Nanobody design against a TfoX-like protein

Our target is a TfoX-like protein from Camelimonas: MAWDPELERHIRAALDGLPWLGEKRMFGGLAWMVEGNMLCAAIKPGLMARVGKAAEAEMLALPGVGPMGAGARRMGGWVLAGEDAWRDGDVRQRLLSTAMAHVMALPPKQP

Our starting nanobody, numbered sequentially along its chain: QVQLQESGGGLVQAGGSLRLSCAGSGRTLGGDLIAWFRQAPGKEREFVSSILWGYDDSVYRDSVKGRFTIARDNAANAVYLQMNSLKPEDTAVYYCAAFNLDESKMYWGQGTQVTVSS

Folding the sequences together gives this model.
Amino acid sequence: MAWDPELERHIRAALDGLPWLGEKRMFGGLAWMVEGNMLCAAIKPGLMARVGKAAEAEMLALPGVGPMGAGARRMGGWVLAGEDAWRDGDVRQRLLSTAMAHVMALPPKQP
Amino acid sequence: QVQLQESGGGLVQAGGSLRLSCAGSGRTLGGDLIAWFRQAPGKEREFVSSILWGYDDSVYRDSVKGRFTIARDNAANAVYLQMNSLKPEDTAVYYCAAFNLDESKMYWGQGTQVTVSS
Repeated sequence: MAWDPELERHIRAALDGLPWLGEKRMFGGLAWMVEGNMLCAAIKPGLMARVGKAAEAEMLALPGVGPMGAGARRMGGWVLAGEDAWRDGDVRQRLLSTAMAHVMALPPKQP
Repeated sequence: QVQLQESGGGLVQAGGSLRLSCAGSGRTLGGDLIAWFRQAPGKEREFVSSILWGYDDSVYRDSVKGRFTIARDNAANAVYLQMNSLKPEDTAVYYCAAFNLDESKMYWGQGTQVTVSS
């Protein structure tokens, strides 16, 4: 159930300087939120990122990046980066930047 | 660190067009997510459009899709927002922001006023 603390440290290095981000325990992991919309999460299998349906195919082509969920539980617009992928700084930055671009365009969620 | 300078705002009639510019200095904007936000009096700042510099991926707020276009210019180290079919509800101060994950920082310009009269 615990996520890798190295993944958490990488996410914090990229995101902690951003004043409008929140954090929440979700999906058995630690999630980062933009105005109530989930951006990404550190979960046991890796980095879960909300890249949106428009960017999903391009993100799935990155090495070590796969779909989030399987079969009927597939989460369209979400991808999962395993350890080799989220340890790659270029892959991690691409995923987080793409997710940020998508989520910043979403309407804020009310508490 | 980067400094951002917006320009191109002004007064325009409804249905008209303006082109906003956001020029970066101090470093190139390569690797940044560049975004336009706007803030009308008494309202919270809201997202308008963004571009991932290195990938030319652009995103738009639903209310501006098809009317606004964001583009980058490598030689000028700048991002442009072409605003067509302007409506009075587009009236706001428009801010450029650069978001860089390596720095974990977001940099803001001073804003440029856009006023759309009916």

Plausible as they may sound, all the structures and binding effects here are computed, not measured.

Round 1. We begin in the binder's CDR3, with Leu101 to Met and Ser104 to Gln. The leucine lies against target Ala14, Gln93, Leu96 and Ser97, while the serine hydrogen-bonds to the target backbone at Ala14, Asp16 and Gly17. Given these replacements, the variant is expected to bind far less well than our reference, the starting design. It has no reliable placement on the target, and either longer side chain could be responsible.

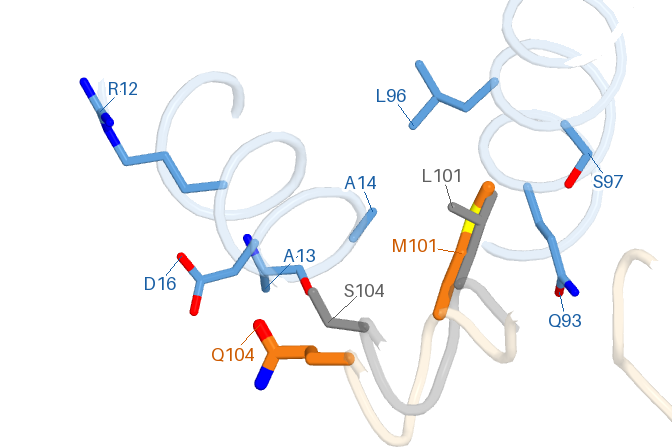
Leu101 to Met and Ser104 to Gln near target Ala14, Asp16 and Leu96, with old side chains gray, new ones orange and target residues blue. Dashes in these pictures mark polar contacts in a single prediction; the text follows the consensus of the predictions, so the two can differ.

Round 2. Next door in CDR3 we try Lys105 to Arg, where the lysine only grazes target Leu18. In summary, the prediction is a large setback. The binding geometry becomes uncertain, and the contacts don't explain why, since the charge is kept and the lysine touches so little.

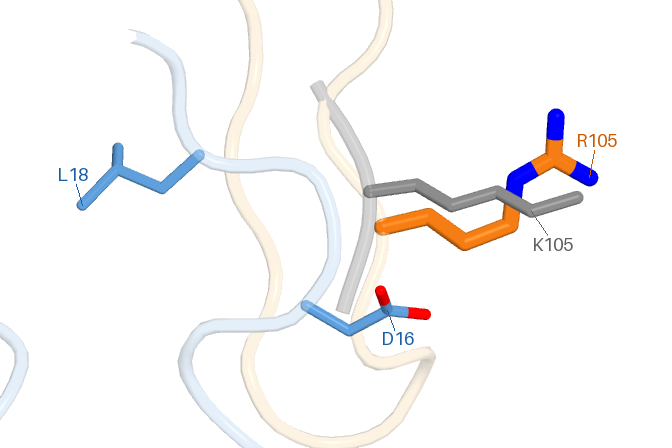
Lys105 to Arg beside target Asp16 and Leu18.

Round 3. Now we pair Leu33 to Ile in CDR1 with Leu52 to Met in CDR2. The first leucine rests on target Met100, Ala101 and Met104, the second on Ser97 of the same helix. This variant enters as a steep predicted regression from the reference. No dependable complex emerges. Both positions stay hydrophobic, so shape may matter, at one or both.

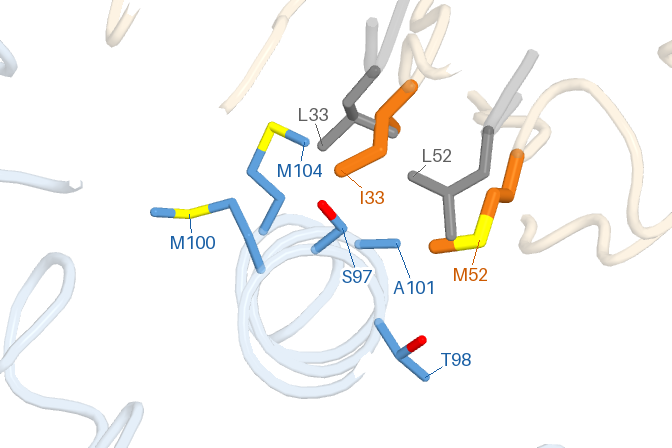
Leu33 to Ile and Leu52 to Met, with target Ser97, Met100, Ala101 and Met104.

Round 4. We take Leu33 to Gly and Leu101 to Phe, changing the binder leucines that cover the target's Met100 and Leu96 patches, respectively. Under these replacements, predicted affinity drops sharply. The binder's position is unresolved. Glycine may leave a cavity and phenylalanine may crowd its neighbors, but we cannot separate the effects.

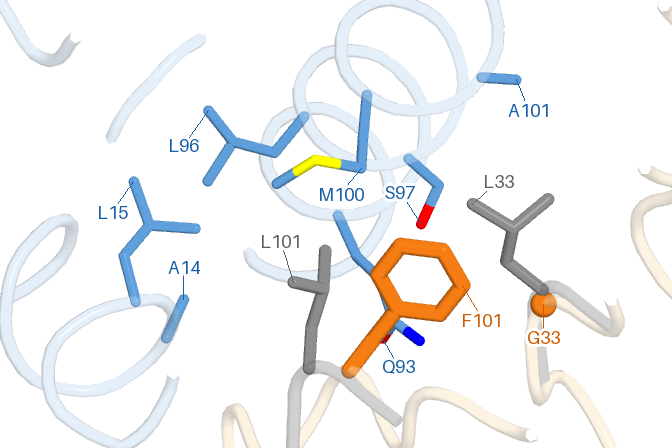
Leu33 to Gly and Leu101 to Phe, laid onto the reference pose near target Leu96, Met100 and Ala101.

Round 5. Here is Leu33 to Ile alone, at the contact with target Met100, Ala101 and Met104. In terms of predicted binding, it is a long step backward, again without a trustworthy placement. So this replacement is enough to do the damage. Isoleucine is the same size as leucine but branches nearer the backbone, which probably fits this helix face poorly.

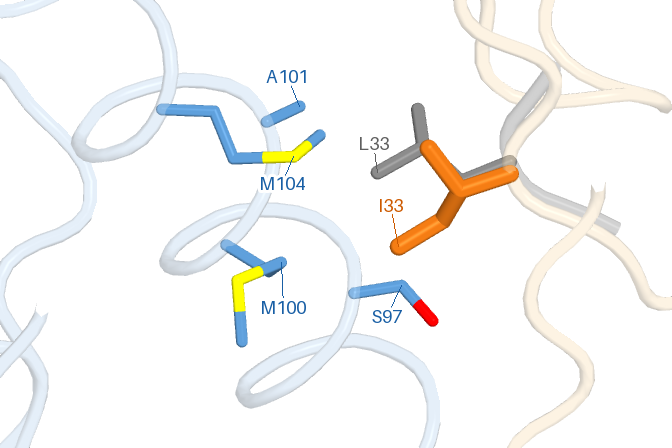
Leu33 to Ile against target Met100, Ala101 and Met104.

Round 6. We turn to Ser104 to Pro. The binder's serine sits where the target helix bearing Ala14 gives way to a loop, bonding to the backbone there. Given proline, the variant is expected to fall far short of the reference. No clear binding mode remains, probably because proline cannot donate a hydrogen bond and also constrains CDR3.

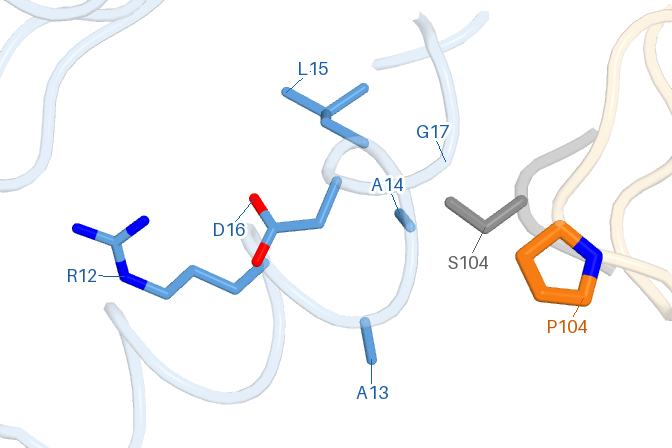
Ser104 to Pro, laid onto the reference pose near target Ala14, Asp16 and Gly17.

Round 7. In CDR2 we make Val59 to Gln, where the valine touches target Ala101. The predicted change is roughly neutral, and we keep the reference. Glutamine instead reaches target Ala105, one helical turn along, apparently trading one modest contact for another.

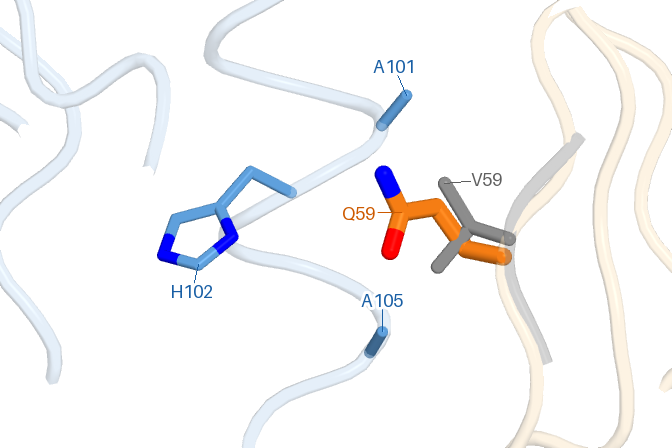
Val59 to Gln near target Ala101, His102 and Ala105.

Round 8. We combine Val59 to Ala with Ser104 to Met, altering the binder's contacts with target Ala101 and the backbone around Asp16. The pair registers as a severe predicted regression, with no settled position on the target. Methionine lacks serine's hydroxyl, which would fit round 6, though the shortened valine may also contribute.

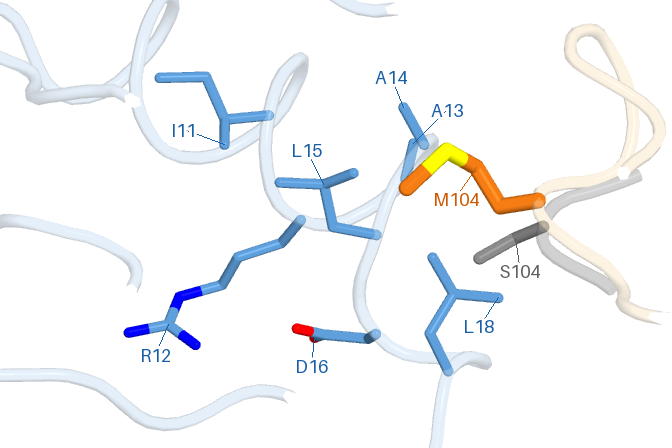
Ser104 to Met, laid onto the reference pose near target Ala14, Leu15 and Asp16.

Round 9. Next comes Tyr55 to Arg in CDR2, where the tyrosine lies against target Arg94. Under this replacement, computed affinity falls a long way. The complex cannot be modelled reliably. We likely lose a favorable meeting of aromatic ring and arginine, and bring two positive charges together instead.

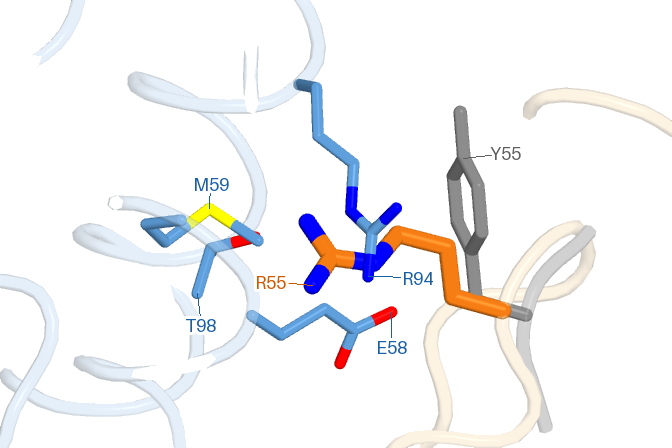
Tyr55 to Arg, laid onto the reference pose near target Glu58, Arg94 and Thr98.

Round 10. We add a hydroxyl with Phe99 to Tyr and a methyl with Ser104 to Thr, both in CDR3. The phenylalanine touches target Leu18 and Met100, and the serine holds the backbone around Asp16. For predicted binding, this is a major step backward, leaving the binder's placement in doubt. The hydroxyl may dislike its greasy surroundings, or the methyl may lack room.

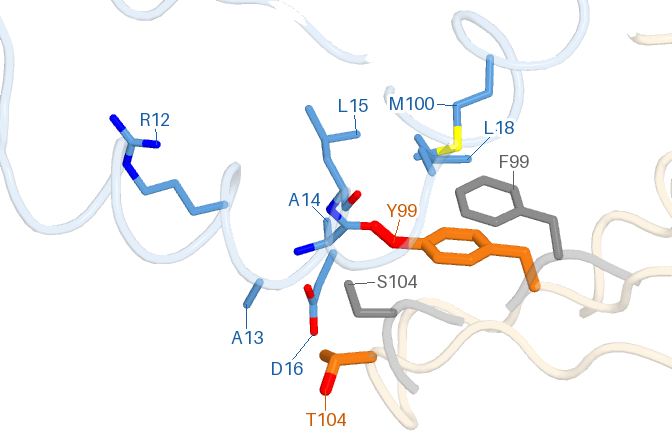
Phe99 to Tyr and Ser104 to Thr, with target Ala14, Asp16, Leu18 and Met100.

Round 11. Now we try Asp32 to Asn in CDR1 and Asp57 to Asn in CDR2. The first aspartate has no steady contact. The second forms a salt bridge with target Arg94, but also sits near the negative Glu58. Given both replacements, the variant is expected to surpass the reference, and it takes over that role. Asn57 just brushes target Ala55 and Thr98. Elsewhere, binder Phe37 and Trp108 gain contact with target Trp20, and binder Met106 with Pro19. Relieving the repulsion may outweigh losing the salt bridge, though neither replacement is isolated.

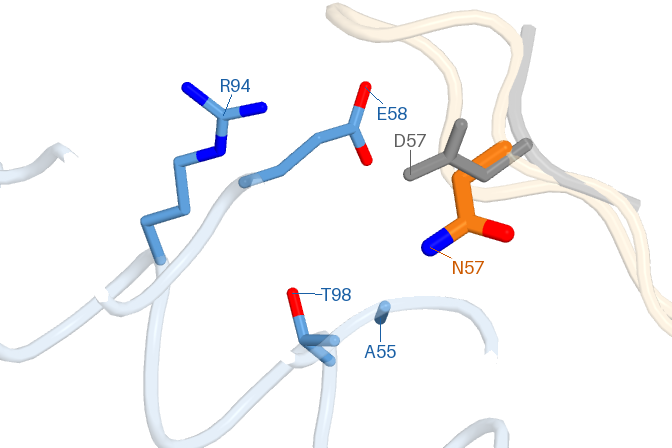
Asp57 to Asn among target Ala55, Glu58, Arg94 and Thr98.

Round 12. On that design we make Asp56 to Gly in CDR2 and Asp102 to Ala in CDR3. The former has no lasting target contact, and the latter skims target Gln93. The predicted result is an improvement, so both go into the reference. Their own contacts hardly change, but binder Leu52 now meets target Thr98, and binder Asn57 hydrogen-bonds to Glu58. Less negative charge or a more pliable CDR2 may let the loop settle.

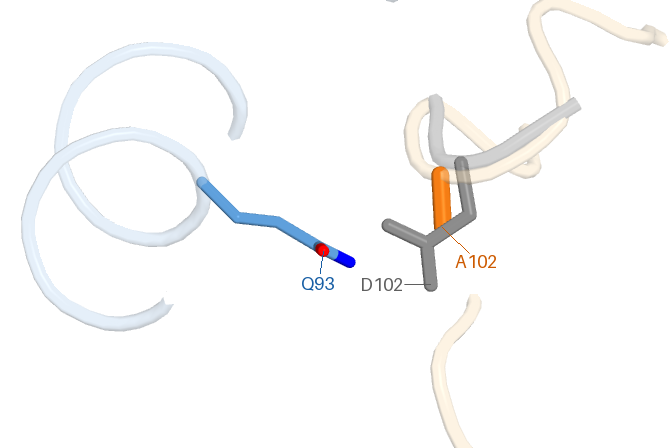
Asp102 to Ala beside target Gln93.

Round 13. We test Asn57 to His with Phe99 to Trp. The asparagine bonds to target Glu58, and the phenylalanine by now lies against target Trp20 and Met104. This pair goes down as a large predicted regression. Histidine only grazes Glu58, while tryptophan contacts target Leu15, Leu18, Leu96 and Met100. Binder Phe37 and Leu101 pick up contacts, but binder Met106 leaves target Pro19. The lost hydrogen bond, or a bulky ring shifting the interface, could explain it.

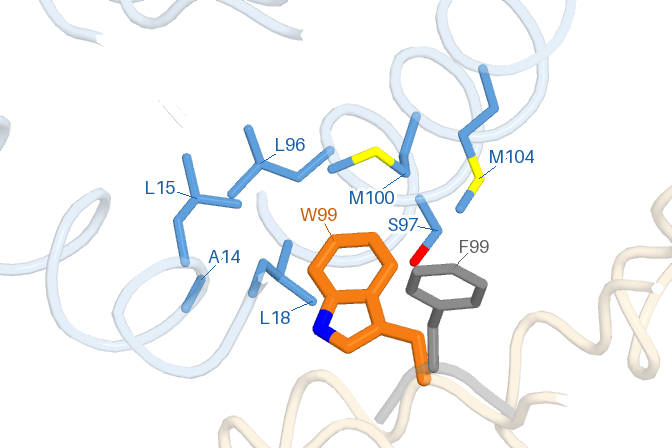
Phe99 to Trp among target Leu15, Leu18, Leu96 and Met100.

Round 14. Next are Val59 to Met and Leu101 to Met in the binder. The valine touches target Ala101, and the leucine now touches Leu18, Leu96 and Ser97. Under these replacements, modelled affinity moves sharply downward. Met59 keeps the valine's contact, while Met101 exchanges target Leu18 for Leu15 and Met100. The contacts show no obvious defect, though flexible methionines may cost more to hold in place.

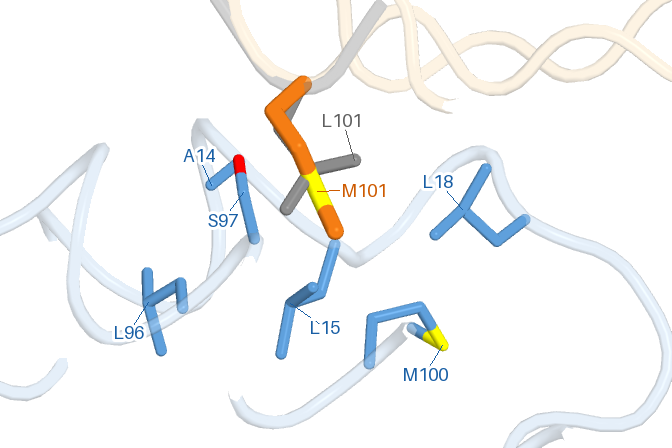
Leu101 to Met near target Leu15, Leu96, Ser97 and Met100.

Round 15. We pair Asn57 to Asp with Lys105 to Arg, at the binder's hydrogen bond to target Glu58 and its light touch on Leu18. In terms of binding, we predict a big step back from the reference. Asp57 recovers the salt bridge to target Arg94, along with the unfavorable approach to Glu58, while Arg105 still only grazes Leu18. Repulsion would fit round 11, but round 2 keeps the arginine under suspicion.

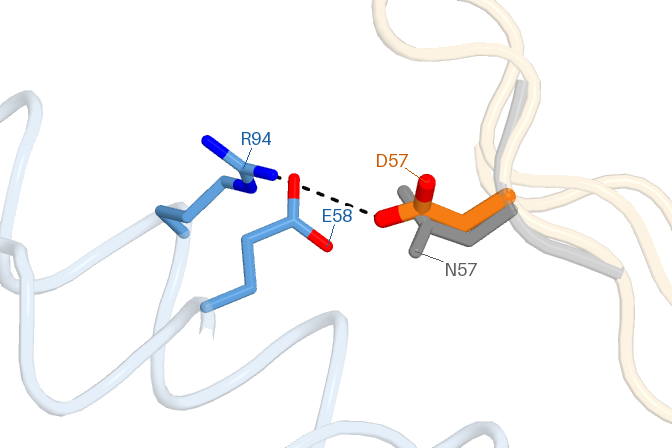
Asn57 to Asp with target Glu58 and Arg94.

Round 16. Here we make Phe99 to Ile alone, replacing the CDR3 ring that meets target Trp20 and Met104. Given isoleucine, the variant is expected to outdo the reference, and we carry it forward. The new side chain contacts target Leu18 and Met104. A compact aliphatic group seems to suit this hydrophobic patch better than a ring, consistent with the variants bearing tyrosine and tryptophan.

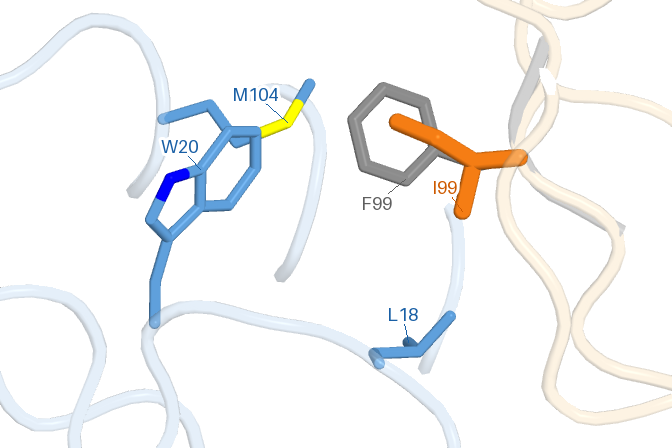
Phe99 to Ile among target Leu18, Trp20 and Met104.

Round 17. We revisit Lys105 to Arg by itself, the binder's lysine still just brushing target Leu18. The prediction is an essentially neutral change, and the lysine stays. Arginine makes the same faint contact. This points toward Asp57 as the trouble in round 15, although the background differs, and suggests that round 2 reflects a more fragile starting design.

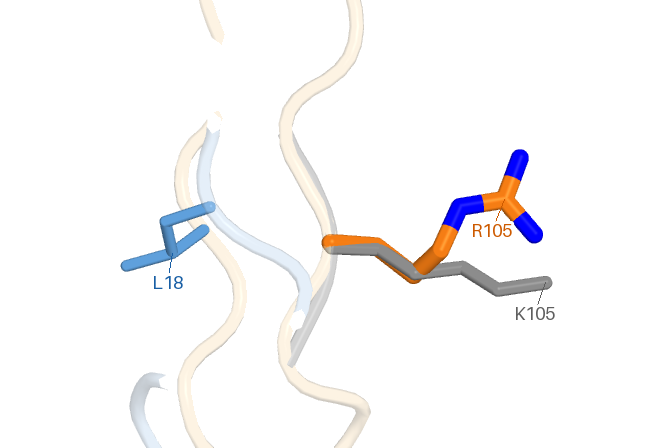
Lys105 to Arg beside target Leu18.

Round 18. In CDR2 we try Gly54 to Lys, where the glycine makes no steady contact with the target. We find no real predicted change, so the reference stands. Lysine finds no partner either, and presumably points into solvent.

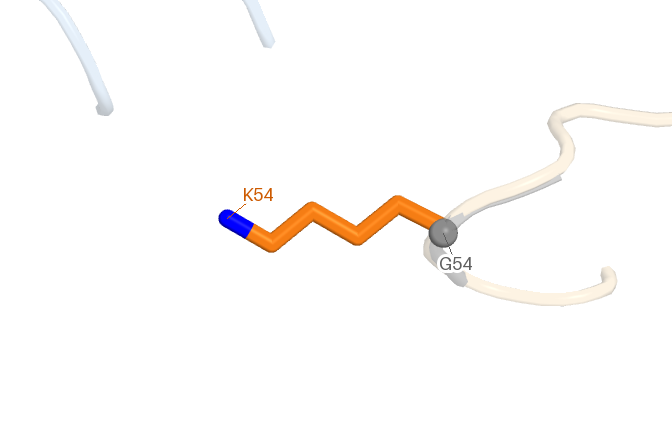
Gly54 to Lys, with no target residue close enough to draw.

Round 19. We shorten two binder side chains with Leu33 to Thr and Ser104 to Gly. The leucine covers target Met100, Ala101 and Met104, and the serine bonds to the target backbone from Ala14 through Gly17. Under these replacements, predicted affinity moves downward. Thr33 merely skims target Ser97, and Gly104 skims Ala13, Ala14 and Gly17. Binder Gly31 gains a backbone hydrogen bond to target Gln93, and binder Leu101 reaches Ala14, but these apparently cannot repay the lost packing and serine bonds.

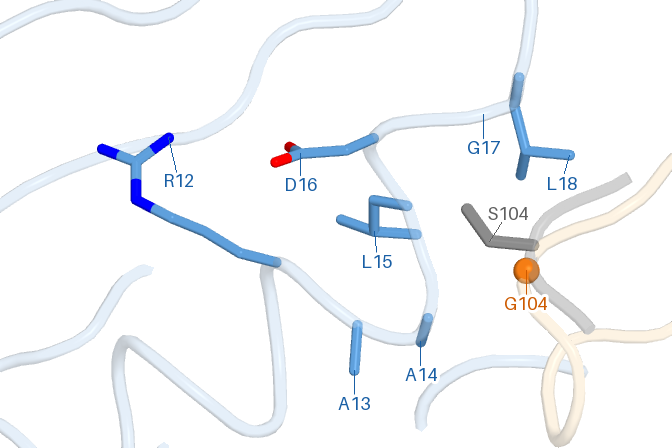
Ser104 to Gly near target Ala13, Ala14, Asp16 and Gly17.

Our best design is therefore the one from round 16: QVQLQESGGGLVQAGGSLRLSCAGSGRTLGGNLIAWFRQAPGKEREFVSSILWGYGNSVYRDSVKGRFTIARDNAANAVYLQMNSLKPEDTAVYYCAAINLAESKMYWGQGTQVTVSS

It carries Asp32 to Asn, Asp56 to Gly, Asp57 to Asn, Phe99 to Ile and Asp102 to Ala. It is predicted to bind far better than the start, with a confidently modelled interface.

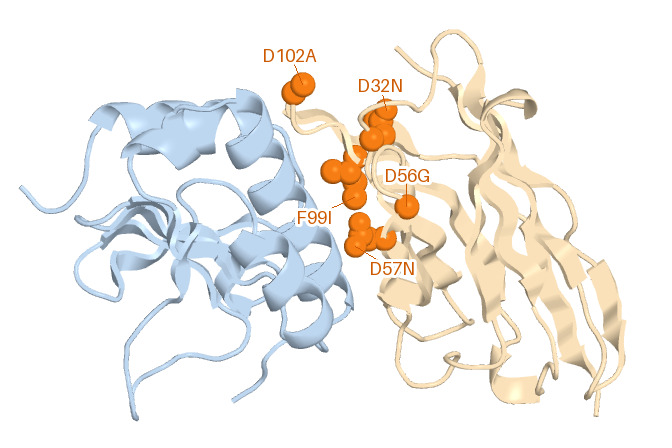
The whole final complex, target pale blue and binder pale orange, with side chains that differ from the start as orange spheres.

So what does this target want? Along its helix from Arg94 to Ala105, the predictions favor well-fitted hydrophobic side chains: binder Leu33 on target Met100, Ala101 and Met104, and binder Leu101 on target Leu96 and Ser97, supported by the binder's Phe47, Leu52 and Val59. At binder position 99 they favor a compact isoleucine, between target Leu18 and Met104. Binder Phe37 and Met106 cover the target loop at Pro19 and Trp20.

The favored polar partners are a small serine at binder position 104 for the target backbone from Ala14 to Gly17, a neutral asparagine at binder position 57 for target Glu58, and the ring of binder Tyr55 for target Arg94.

The predictions argue against isoleucine at binder position 33, proline at 104 and arginine at 55. Less certainly, since these come from paired replacements, they discourage aspartate at 57, larger rings at 99, other substitutes at 33, 101 and 104, and surplus negative charge in the binder's loops.